Mutations in an antibody Fv against a Bacillaceae DUF2642 domain-containing protein

The target was a DUF2642 domain-containing protein from Bacillaceae, with this sequence: MTYSFLEEETIYNAMETNSSVSFYVFDHLALGETIITGKTIFIDYNNKHFRLVKDTTEEILYLPFSMISKITK

The starting Fv, numbered sequentially along each of VH and VL, was: VH: QVQLQQPGAELVKPGASVKLSCKASGYTFTNLFMHWVKQRPGRGLEWIGRIYLARGTAKYNEKFKSKATLTVDKPSSTAYMQLSSLTSEDSAVYYCARDGEGPFIGPAYWGQGTTVTVSS VL: QAVVTQESALTTSPGETVTLTCRSSTGAITYYSYANWVQEKPDHLFTGLIGGTSTRAPGVPARFSGSLIGNKAALTITGAQTEDEAIYFCALQSKGVVVFGGGTKLTVL

Backbone model:
């Protein structure tokens, strides 16, 4: 799974505009890809993670960039 | 050093409202959440809700949606919880607790609590 | 709404290793449950110990560690001290709601 600067910039821009985006996430616990839609509220560049609030449940998630395979608007 | 200052006690009458404060020091209001928690003797802890300090948007436990209203005042670094239509069931200690940073998800820094007593 | 279950009481001795557990009625606890552990000492003194399942808060002694064990979240105190006598609450995130367990009273004799 390849992480890119383009994905970081997309997450940053969505955060700056308070926009919901859809993340294709490989979930190790489910051993499969899931789609999580939400708003990014913080980017932790030092740990290569970001905090996301899910649109549906308002759960707070702390996800590594490396789990993200695709981002759609 | 994160510190959360709460008033020690509030004595209020049934049917009234009270607005509890939680003044923060040692950080700026950014990507942080403030939680509010109720503790009654012998009944453990109940999560009331949280508020995203940067935008003032709140999520509530359904049990408390008609009872509690969470707000923030960013210039004073103070979070507020208003409790309405008070009854004896609302007598409790109420805490604010700030979420942790980075990988620390969940309440990290706790106020000392405000004891609310509802009496006729 | 999920029910979060903890041991009601545990007794240990100074120097021993003790593990407190936290279970959800709705199934196995996952990384995304983001287990949180809070210590309550007398006069309502609450201290956050562990968040995000395994991350210690700044200033928390290294003897406190958090993990997932089987279907449960766990708080392990390696080399318990008399000052660790307290009530320990776990909390889990479930569908945007935080649910606290009933607390474990830890006695250190």
């Amino acid at each position: 799974m390849t992480y890119s600067f383009l994905e970081e910039e997309t997450i940053y821009n969505a955060m700056e505009t308070n926009s919901s985006v859809s993340f294709y996430v490989f979930d190790h616990l489910a051993l499969g890809e899931t789609i999580i839609t939400g708003k990014t509220i913080f980017i932790d560049y030092n740990n290569k993670h970001f905090r996301l609030v899910k649109d549906t449940t308002e759960e707070i998630l702390y996800l590594p960039f490396s789990m993200i395979s695709k981002i759609t608007k | 050093q994160v510190q959360l200052q709460q008033p020690g006690a509030e004595l209020v009458k049934p049917g009234a409202s009270v607005k509890l404060s939680c003044k923060a020091s040692g950080y700026t209001f950014t990507n942080l959440f403030m939680h509010w928690v109720k503790q009654r003797p012998g009944r453990g802890l109940e999560w009331i809700g949280r508020i995203y300090l940067a935008r003032g948007t709140a999520k509530y436990n359904e049990k408390f949606k008609s009872k509690a209203t969470l707000t923030v005042d960013k210039p004073s670094s103070t979070a507020y919880m208003q409790l309405s239509s008070l009854t004896s069931e609302d007598s409790a200690v109420y805490y604010c607790a700030r979420d942790g940073e980075g990988p620390f998800i969940g309440p990290a820094y706790w106020g000392q609590g405000t004891t609310v007593t509802v009496s006729s | 709404q999920a029910v979060v279950t903890q041991e009601s009481a545990l007794t240990t001795s100074p120097g021993e290793t003790v593990t407190l557990t936290c279970r959800s009625s709705t199934g196995a606890i996952t990384y995304y449950s983001y287990a949180n552990w809070v210590q309550e000492k007398p006069d309502h003194l609450f201290t956050g110990l562990i968040g995000g399942t395994s991350t210690r808060a700044p200033g928390v002694p290294a003897r406190f560690s958090g993990s997932l064990i089987g279907n449960k979240a766990a708080l392990t105190i390696t080399g318990a001290q008399t000052e660790d006598e307290a009530i320990y609450f776990c909390a889990l995130q479930s569908k945007g709601v935080v649910v606290f367990g009933g607390g474990t009273k830890l006695t250190v004799l």

All structures and outcomes here came from model predictions, and none was measured in an experiment.

With VH p.Phe33Leu engineered into the starting Fv, the target was predicted to find it a tighter partner. In CDR-H1, Phe33 had rested against target Ile41 and Ile60; the smaller leucine kept only Ile60, and the pose shifted. VH Asn31 took up Ile41, VH Tyr52 moved from Ile41 to Val53, and VH Arg50 switched its hydrogen bond from the target backbone at Glu58 to that at Thr57. VH Asp99 lost its salt bridge to target Arg51. The gain may have come from this overall reseating. The variant became the working design.

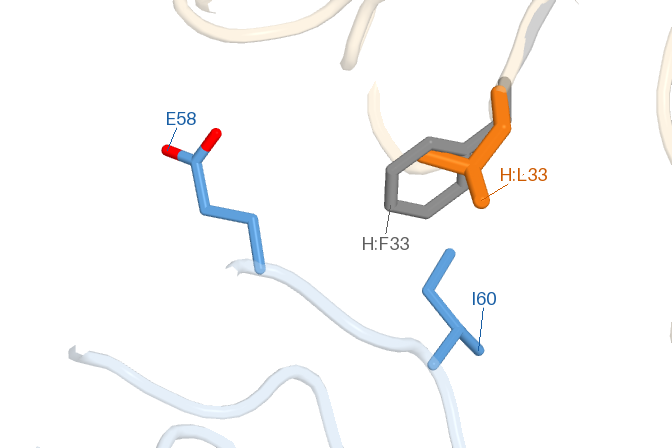
VH p.Phe33Leu near target Glu58 and Ile60, with the old binder laid onto the new pose, the old side chain gray, the new one orange and target residues blue. In every panel, a dashed line is a polar contact in that particular model; the text follows the consensus of the predictions, so the two can differ.

VL p.Tyr31Ser likely left complex formation unaffected. Tyr31, in CDR-L1, had hydrogen-bonded to target Asp27 through its backbone. Serine kept that bond, added one from its hydroxyl and touched target Met67. A hydroxyl suits a carboxylate, but the added contacts brought no evident advantage, and the mutation was not kept.

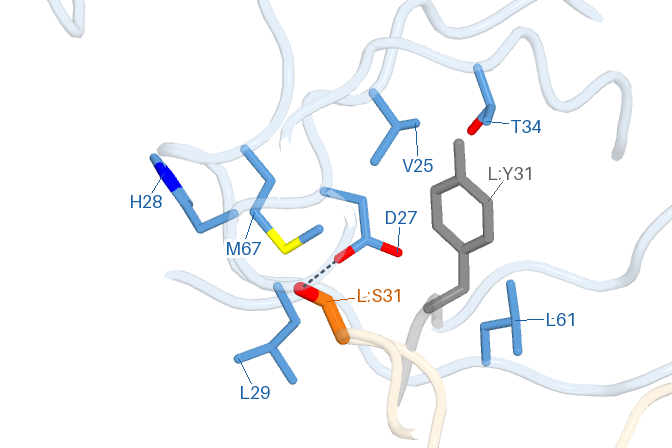
VL p.Tyr31Ser with target Asp27, Leu29 and Met67 among the surrounding residues.

For VH p.Leu33His with VL p.Thr30Asn, predicted binding improved over the working design. Histidine retained leucine's contact with target Ile60 and added a hydrogen bond to the backbone of Glu58, something an aliphatic side chain cannot offer. VL position 30 remained marginal, grazing target Asp27 and Ala30 as threonine and Leu29 as asparagine. Histidine seemed the likelier contributor, though the pairing could not establish that. Both mutations were carried forward.

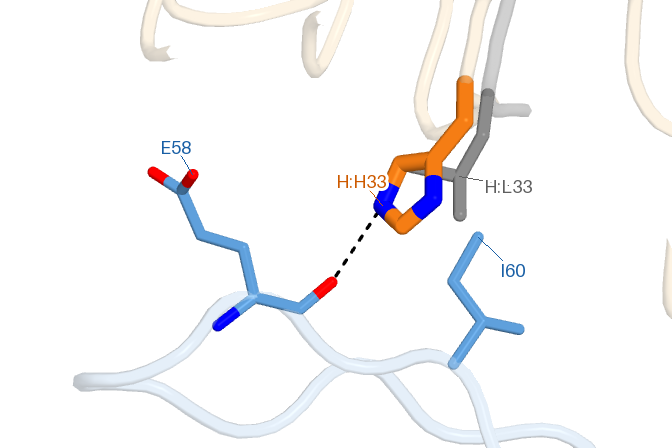
VH p.Leu33His beside target Glu58 and Ile60.

Given VH p.Glu101Lys and VL p.Tyr32Asn, the binder was expected to bind the target no differently. VH position 101, in CDR-H3, only brushed target Arg51 with either charge. VL Tyr32 had lain against target Val25, Ile36 and Leu63, whereas asparagine just reached Glu59 and Leu61. Neighboring VL Tyr31 left target Pro64 and took over the vacated hydrophobic patch, so one ring may have compensated for the other. Neither mutation was retained.

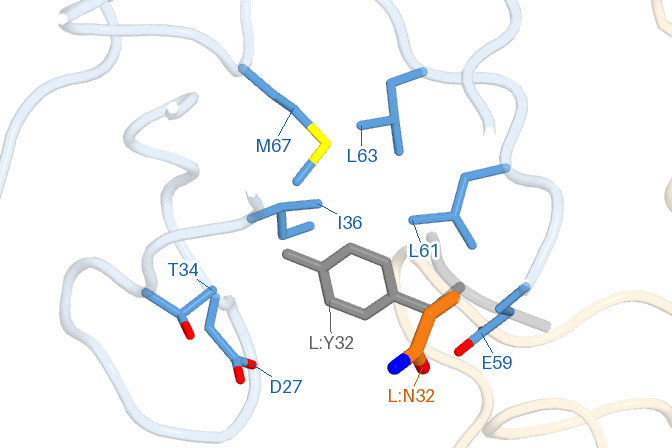
VL p.Tyr32Asn with target Ile36, Glu59, Leu61 and Leu63 among the residues drawn.

With VH p.His33Phe and VL p.Lys95Tyr built in, the target was predicted to find the Fv a far looser partner. The complex could not be placed reliably, leaving no new contacts to read. Phenylalanine could not supply histidine's hydrogen bond to target Glu58, and tyrosine put a ring in CDR-L3 where lysine had skimmed target Glu59. Since the starting Fv had accommodated Phe33, that residue alone could not be assumed responsible. The pair was discarded.

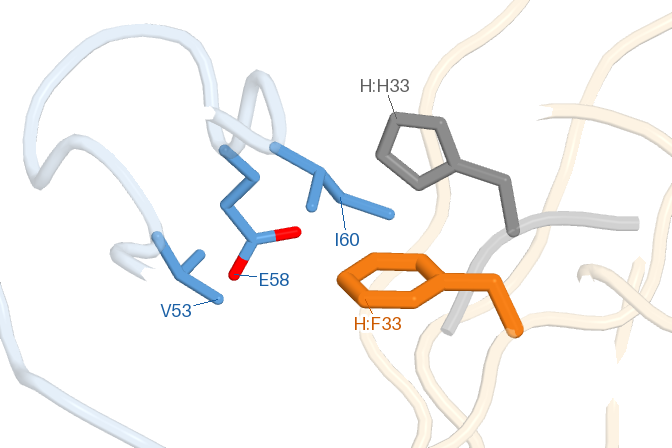
VH p.His33Phe near target Val53, Glu58 and Ile60.

VL p.Asn30Thr together with VL p.Lys95Gly likely had no appreciable effect on complex formation. Position 30 stayed at the fringe of target Leu29. Gly95 replaced lysine's faint contact with a backbone hydrogen bond to target Glu59, while VL Tyr31 lost target Pro64. Restoring threonine at no apparent cost supported the inference that VH His33 had supplied the earlier gain. The working design stayed as it was.

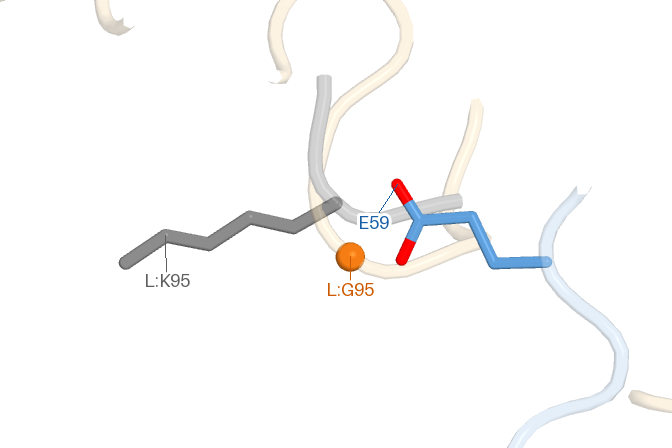
VL p.Lys95Gly beside target Glu59.

For VH p.Thr57Asp, modelled binding deteriorated versus the working design. Thr57, in CDR-H2, had hydrogen-bonded to target Glu58. Aspartate still touched that residue but brought one negative charge close to another. Trading a hydrogen bond for repulsion was the probable cause, and threonine was kept.

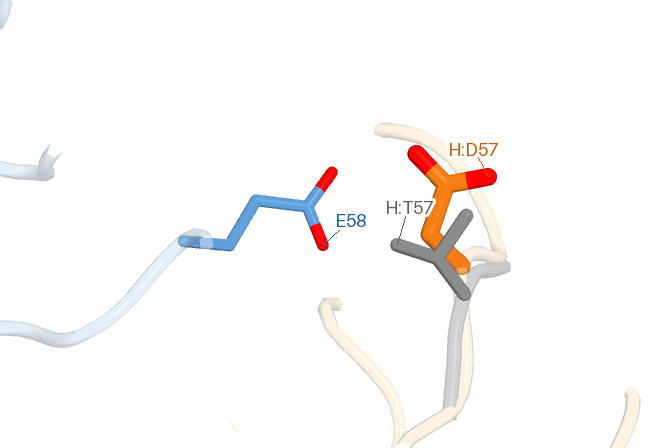
VH p.Thr57Asp beside target Glu58.

When given VH p.Pro103Ser and VH p.Phe104Trp, the binder was predicted to bind about as well as before. Serine sat against target Tyr62 as proline had, and tryptophan preserved phenylalanine's backbone hydrogen bond to target Arg51. A bond made by the main chain can survive a change of side chain, which may explain the tolerance in this part of CDR-H3. Neither mutation was adopted.

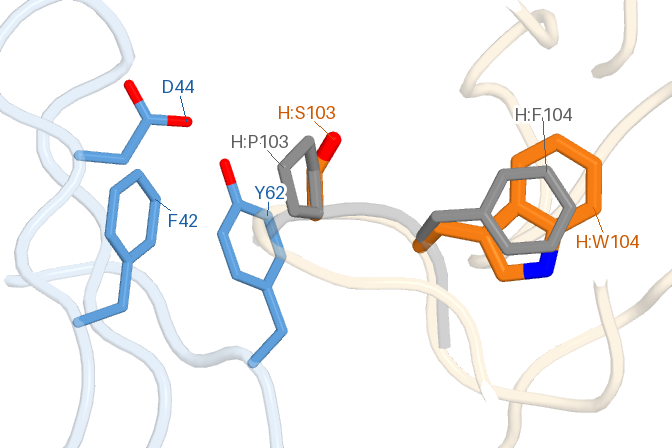
VH p.Pro103Ser and VH p.Phe104Trp near target Phe42, Asp44 and Tyr62.

Once VL p.Tyr31Ser and VL p.Tyr32Phe were engineered in, the target was expected to find the binder a tighter partner. Tyr31 had contacted target Pro64 and Met67; serine kept Met67 and bonded to Asp27 through both backbone and hydroxyl. Phe32 retained tyrosine's contacts with target Val25, Ile36 and Leu63 and added Asp27, Thr34, Leu61 and Met67. A ring without a hydroxyl plausibly settled better into this largely nonpolar patch, perhaps helped by a smaller neighbor. Ser31 alone had been neutral in an earlier background, but Phe32 had not been tested alone, so the credit belonged to the pair. Both entered the working design.

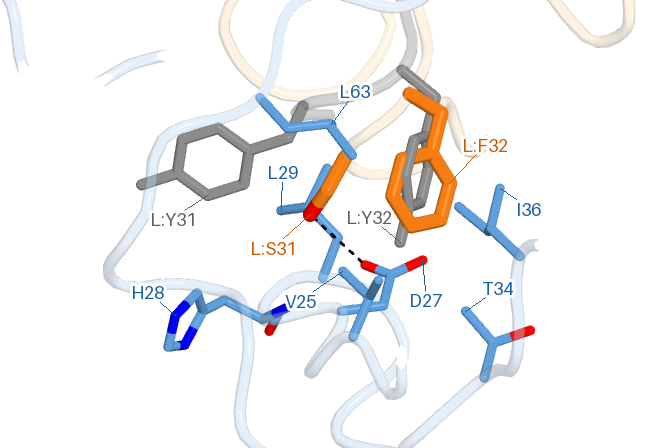
VL p.Tyr31Ser and VL p.Tyr32Phe with target Val25, Asp27, Thr34, Ile36 and Leu63.

VH p.Gly102Asp combined with VH p.Pro103Leu likely disfavored complex formation to a large degree. Gly102 had made a backbone hydrogen bond to target Arg51; aspartate lost it and lay against Phe42, a poor partner for a charge. Leucine kept proline's contact with target Tyr62 and also met Asp44. Position 103 had already accepted serine, which cast suspicion on the loss of glycine without excluding leucine's bulk. The variant was dropped.

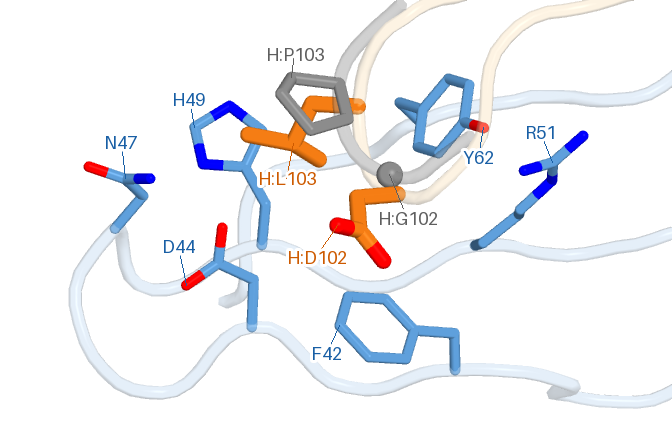
VH p.Gly102Asp and VH p.Pro103Leu among target Phe42, Asp44, Arg51 and Tyr62.

For VH p.Phe104Tyr with VL p.Lys95Gly, computed binding held steady against the working design. Phe104 was by then only glancing off target Arg51, and tyrosine made a backbone hydrogen bond to it. Gly95 again bonded to target Glu59 through its backbone. These main-chain bonds yielded no evident benefit, and position 104 appeared indifferent to which aromatic ring it carried. Neither mutation was kept.

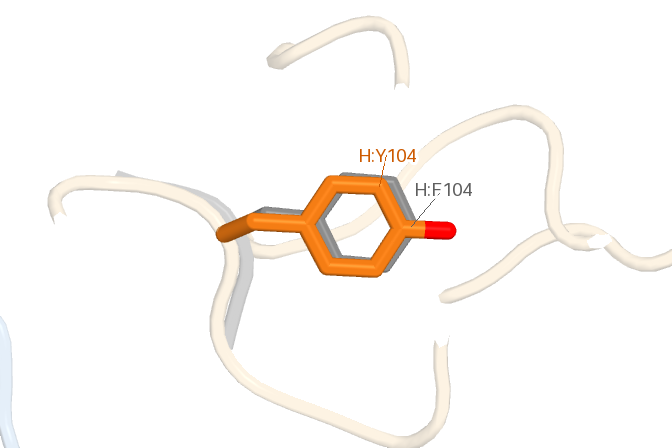
VH p.Phe104Tyr, with no target residue close enough to be drawn.

Given VL p.Lys95Gly alone, the binder would likely have bound the target no differently. The slight lysine contact with target Glu59 once more gave way to a backbone hydrogen bond. Isolating the mutation suggested either that the two interactions were of similar worth or that neither mattered much. Lysine stayed.

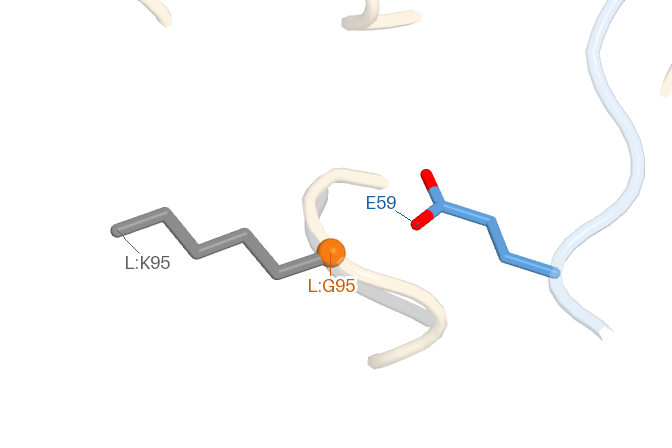
VL p.Lys95Gly next to target Glu59.

With VL p.Tyr34Ala introduced, the target was predicted to find the Fv a looser partner. Tyr34, in CDR-L1, had leaned on target Leu61 and hydrogen-bonded to the backbone of Tyr62, while alanine made no lasting contact. VL Ser31 also lost its backbone bond to target Asp27. New contacts from VL Asn30 to target Leu29 and from the VL Lys95 backbone to target Glu59 did not make up the difference. The tyrosine, which seemed to anchor the loop on this target strand, was retained.

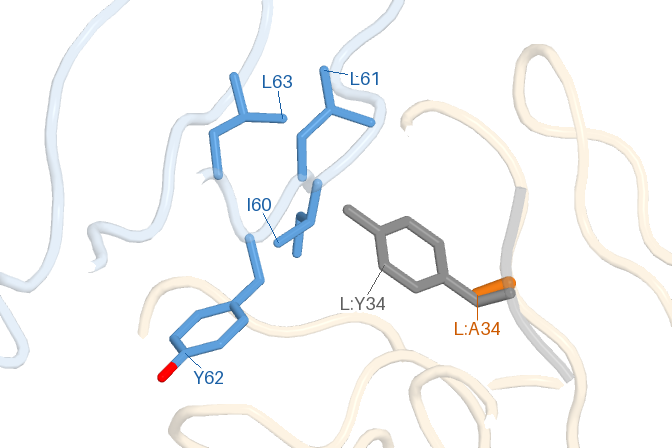
VL p.Tyr34Ala near target Ile60, Leu61, Tyr62 and Leu63.

VH p.Arg55Lys plus VL p.Lys95Gly likely left complex formation unchanged. Arg55, in CDR-H2, had formed a salt bridge with target Glu58, which lysine scarcely reached; Gly95 made its usual bond to target Glu59. As Gly95 was neutral alone, the bridge looked dispensable, perhaps because lysine preserved the charge and other VH residues also engaged Glu58. The pair was not carried forward.

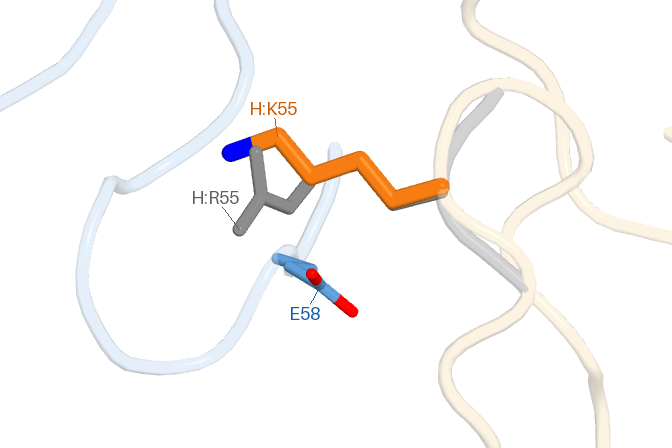
VH p.Arg55Lys beside target Glu58.

For VH p.Gly102Tyr, predicted binding deteriorated sharply versus the working design. Where glycine had bonded to target Arg51 through its backbone, tyrosine gave no dependable model of the complex. Together with the aspartate variant, this suggested that the position had little room for a side chain or needed a backbone conformation that glycine adopts most easily. Glycine was kept.

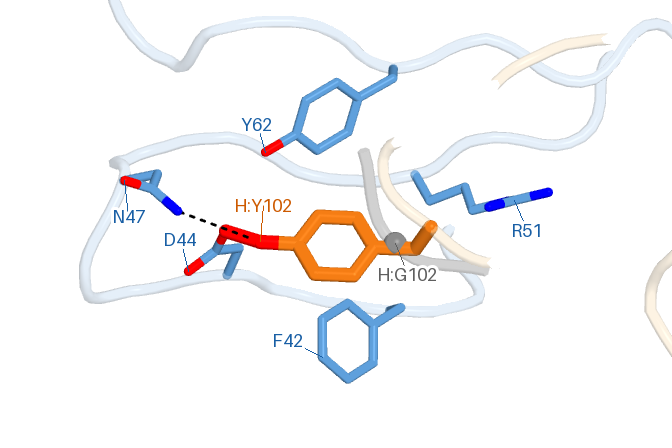
VH p.Gly102Tyr among target Phe42, Asp44, Asn47, Arg51 and Tyr62.

If given VH p.Ala108Glu and VL p.Lys95Gly, the binder was expected to bind much as before. Neither alanine nor glutamate at this CDR-H3 position held any stable contact with the target, and Gly95 repeated its backbone bond to target Glu59. The added charge presumably lay too far from the interface to matter. Both mutations were set aside.

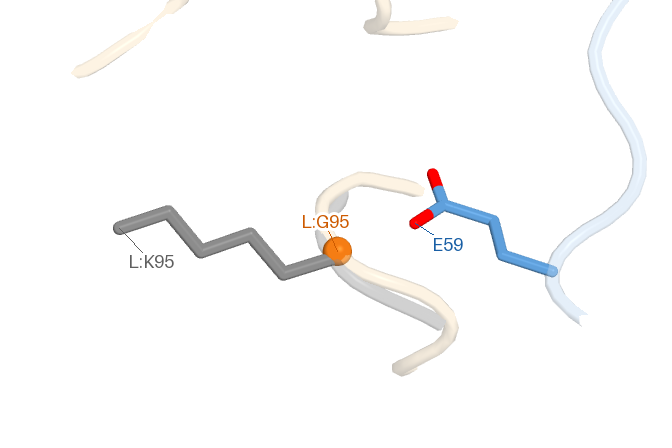
VL p.Lys95Gly alongside target Glu59.

With VH p.Ala54Leu engineered in, the target was predicted to find the binder an unchanged partner. This CDR-H2 position made no persistent target contact with either residue, so the extra hydrophobic surface apparently had nothing to cover. Alanine remained.

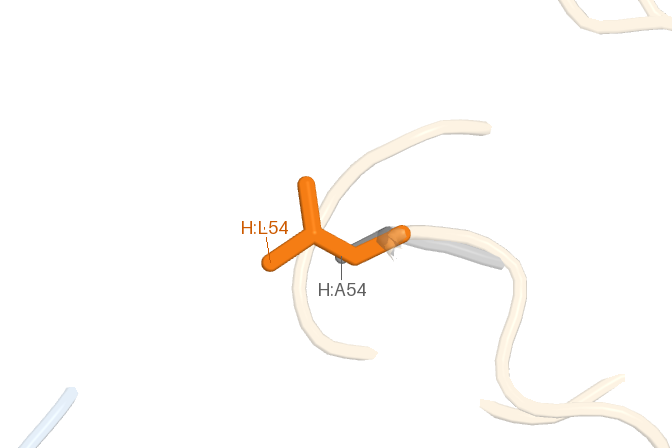
VH p.Ala54Leu, with no target residue near enough to be drawn.

The best design overall carried VH p.Phe33His, reached by way of leucine, and VL p.Thr30Asn, p.Tyr31Ser and p.Tyr32Phe. Its predicted binding was far better than that of the starting Fv, and its interface was modelled with confidence.

Its sequence was: VH: QVQLQQPGAELVKPGASVKLSCKASGYTFTNLHMHWVKQRPGRGLEWIGRIYLARGTAKYNEKFKSKATLTVDKPSSTAYMQLSSLTSEDSAVYYCARDGEGPFIGPAYWGQGTTVTVSS VL: QAVVTQESALTTSPGETVTLTCRSSTGAINSFSYANWVQEKPDHLFTGLIGGTSTRAPGVPARFSGSLIGNKAALTITGAQTEDEAIYFCALQSKGVVVFGGGTKLTVL

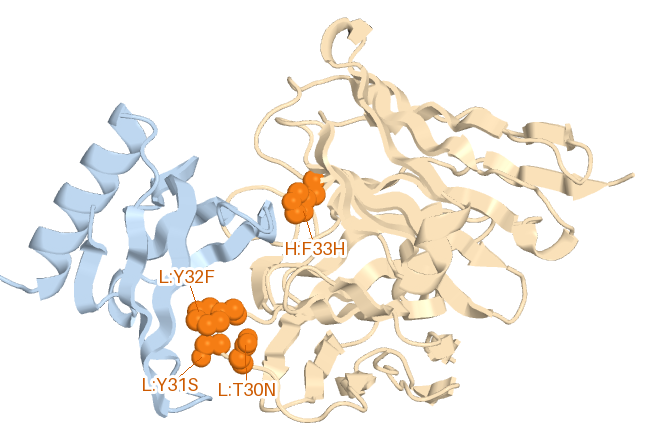
The whole final complex, with the target pale blue, the binder pale orange and side chains that differ from the start as orange spheres.

Against this target, the predictions favored aromatic cover of the patch around Val25, Ile36, Leu61, Leu63 and Met67, best supplied by VL Phe32 with a small hydroxyl-bearing neighbor, VL Ser31, bonding to target Asp27. They also favored VL Tyr34, whose ring met target Leu61 while it bonded to the Tyr62 backbone.

On the VH side, they favored histidine at position 33, able to touch target Ile60 and bond to the Glu58 backbone, and a neutral hydrogen-bond donor at position 57. VH Arg50 and Arg55 paired with target Glu58, although lysine was tolerated at 55. In CDR-H3, the Gly100 and Gly102 backbones held target Arg51, while Pro103 and Ile105 lay against target Tyr62.

The predictions argued against an acid at VH 57 beside target Glu58, replacing VH Gly102, removing the VL Tyr34 ring, and combining VH Phe33 with VL Tyr95. They offered no reward for added bulk or charge at positions out of the target's reach, and an extra hydrogen bond did not by itself ensure stronger predicted binding.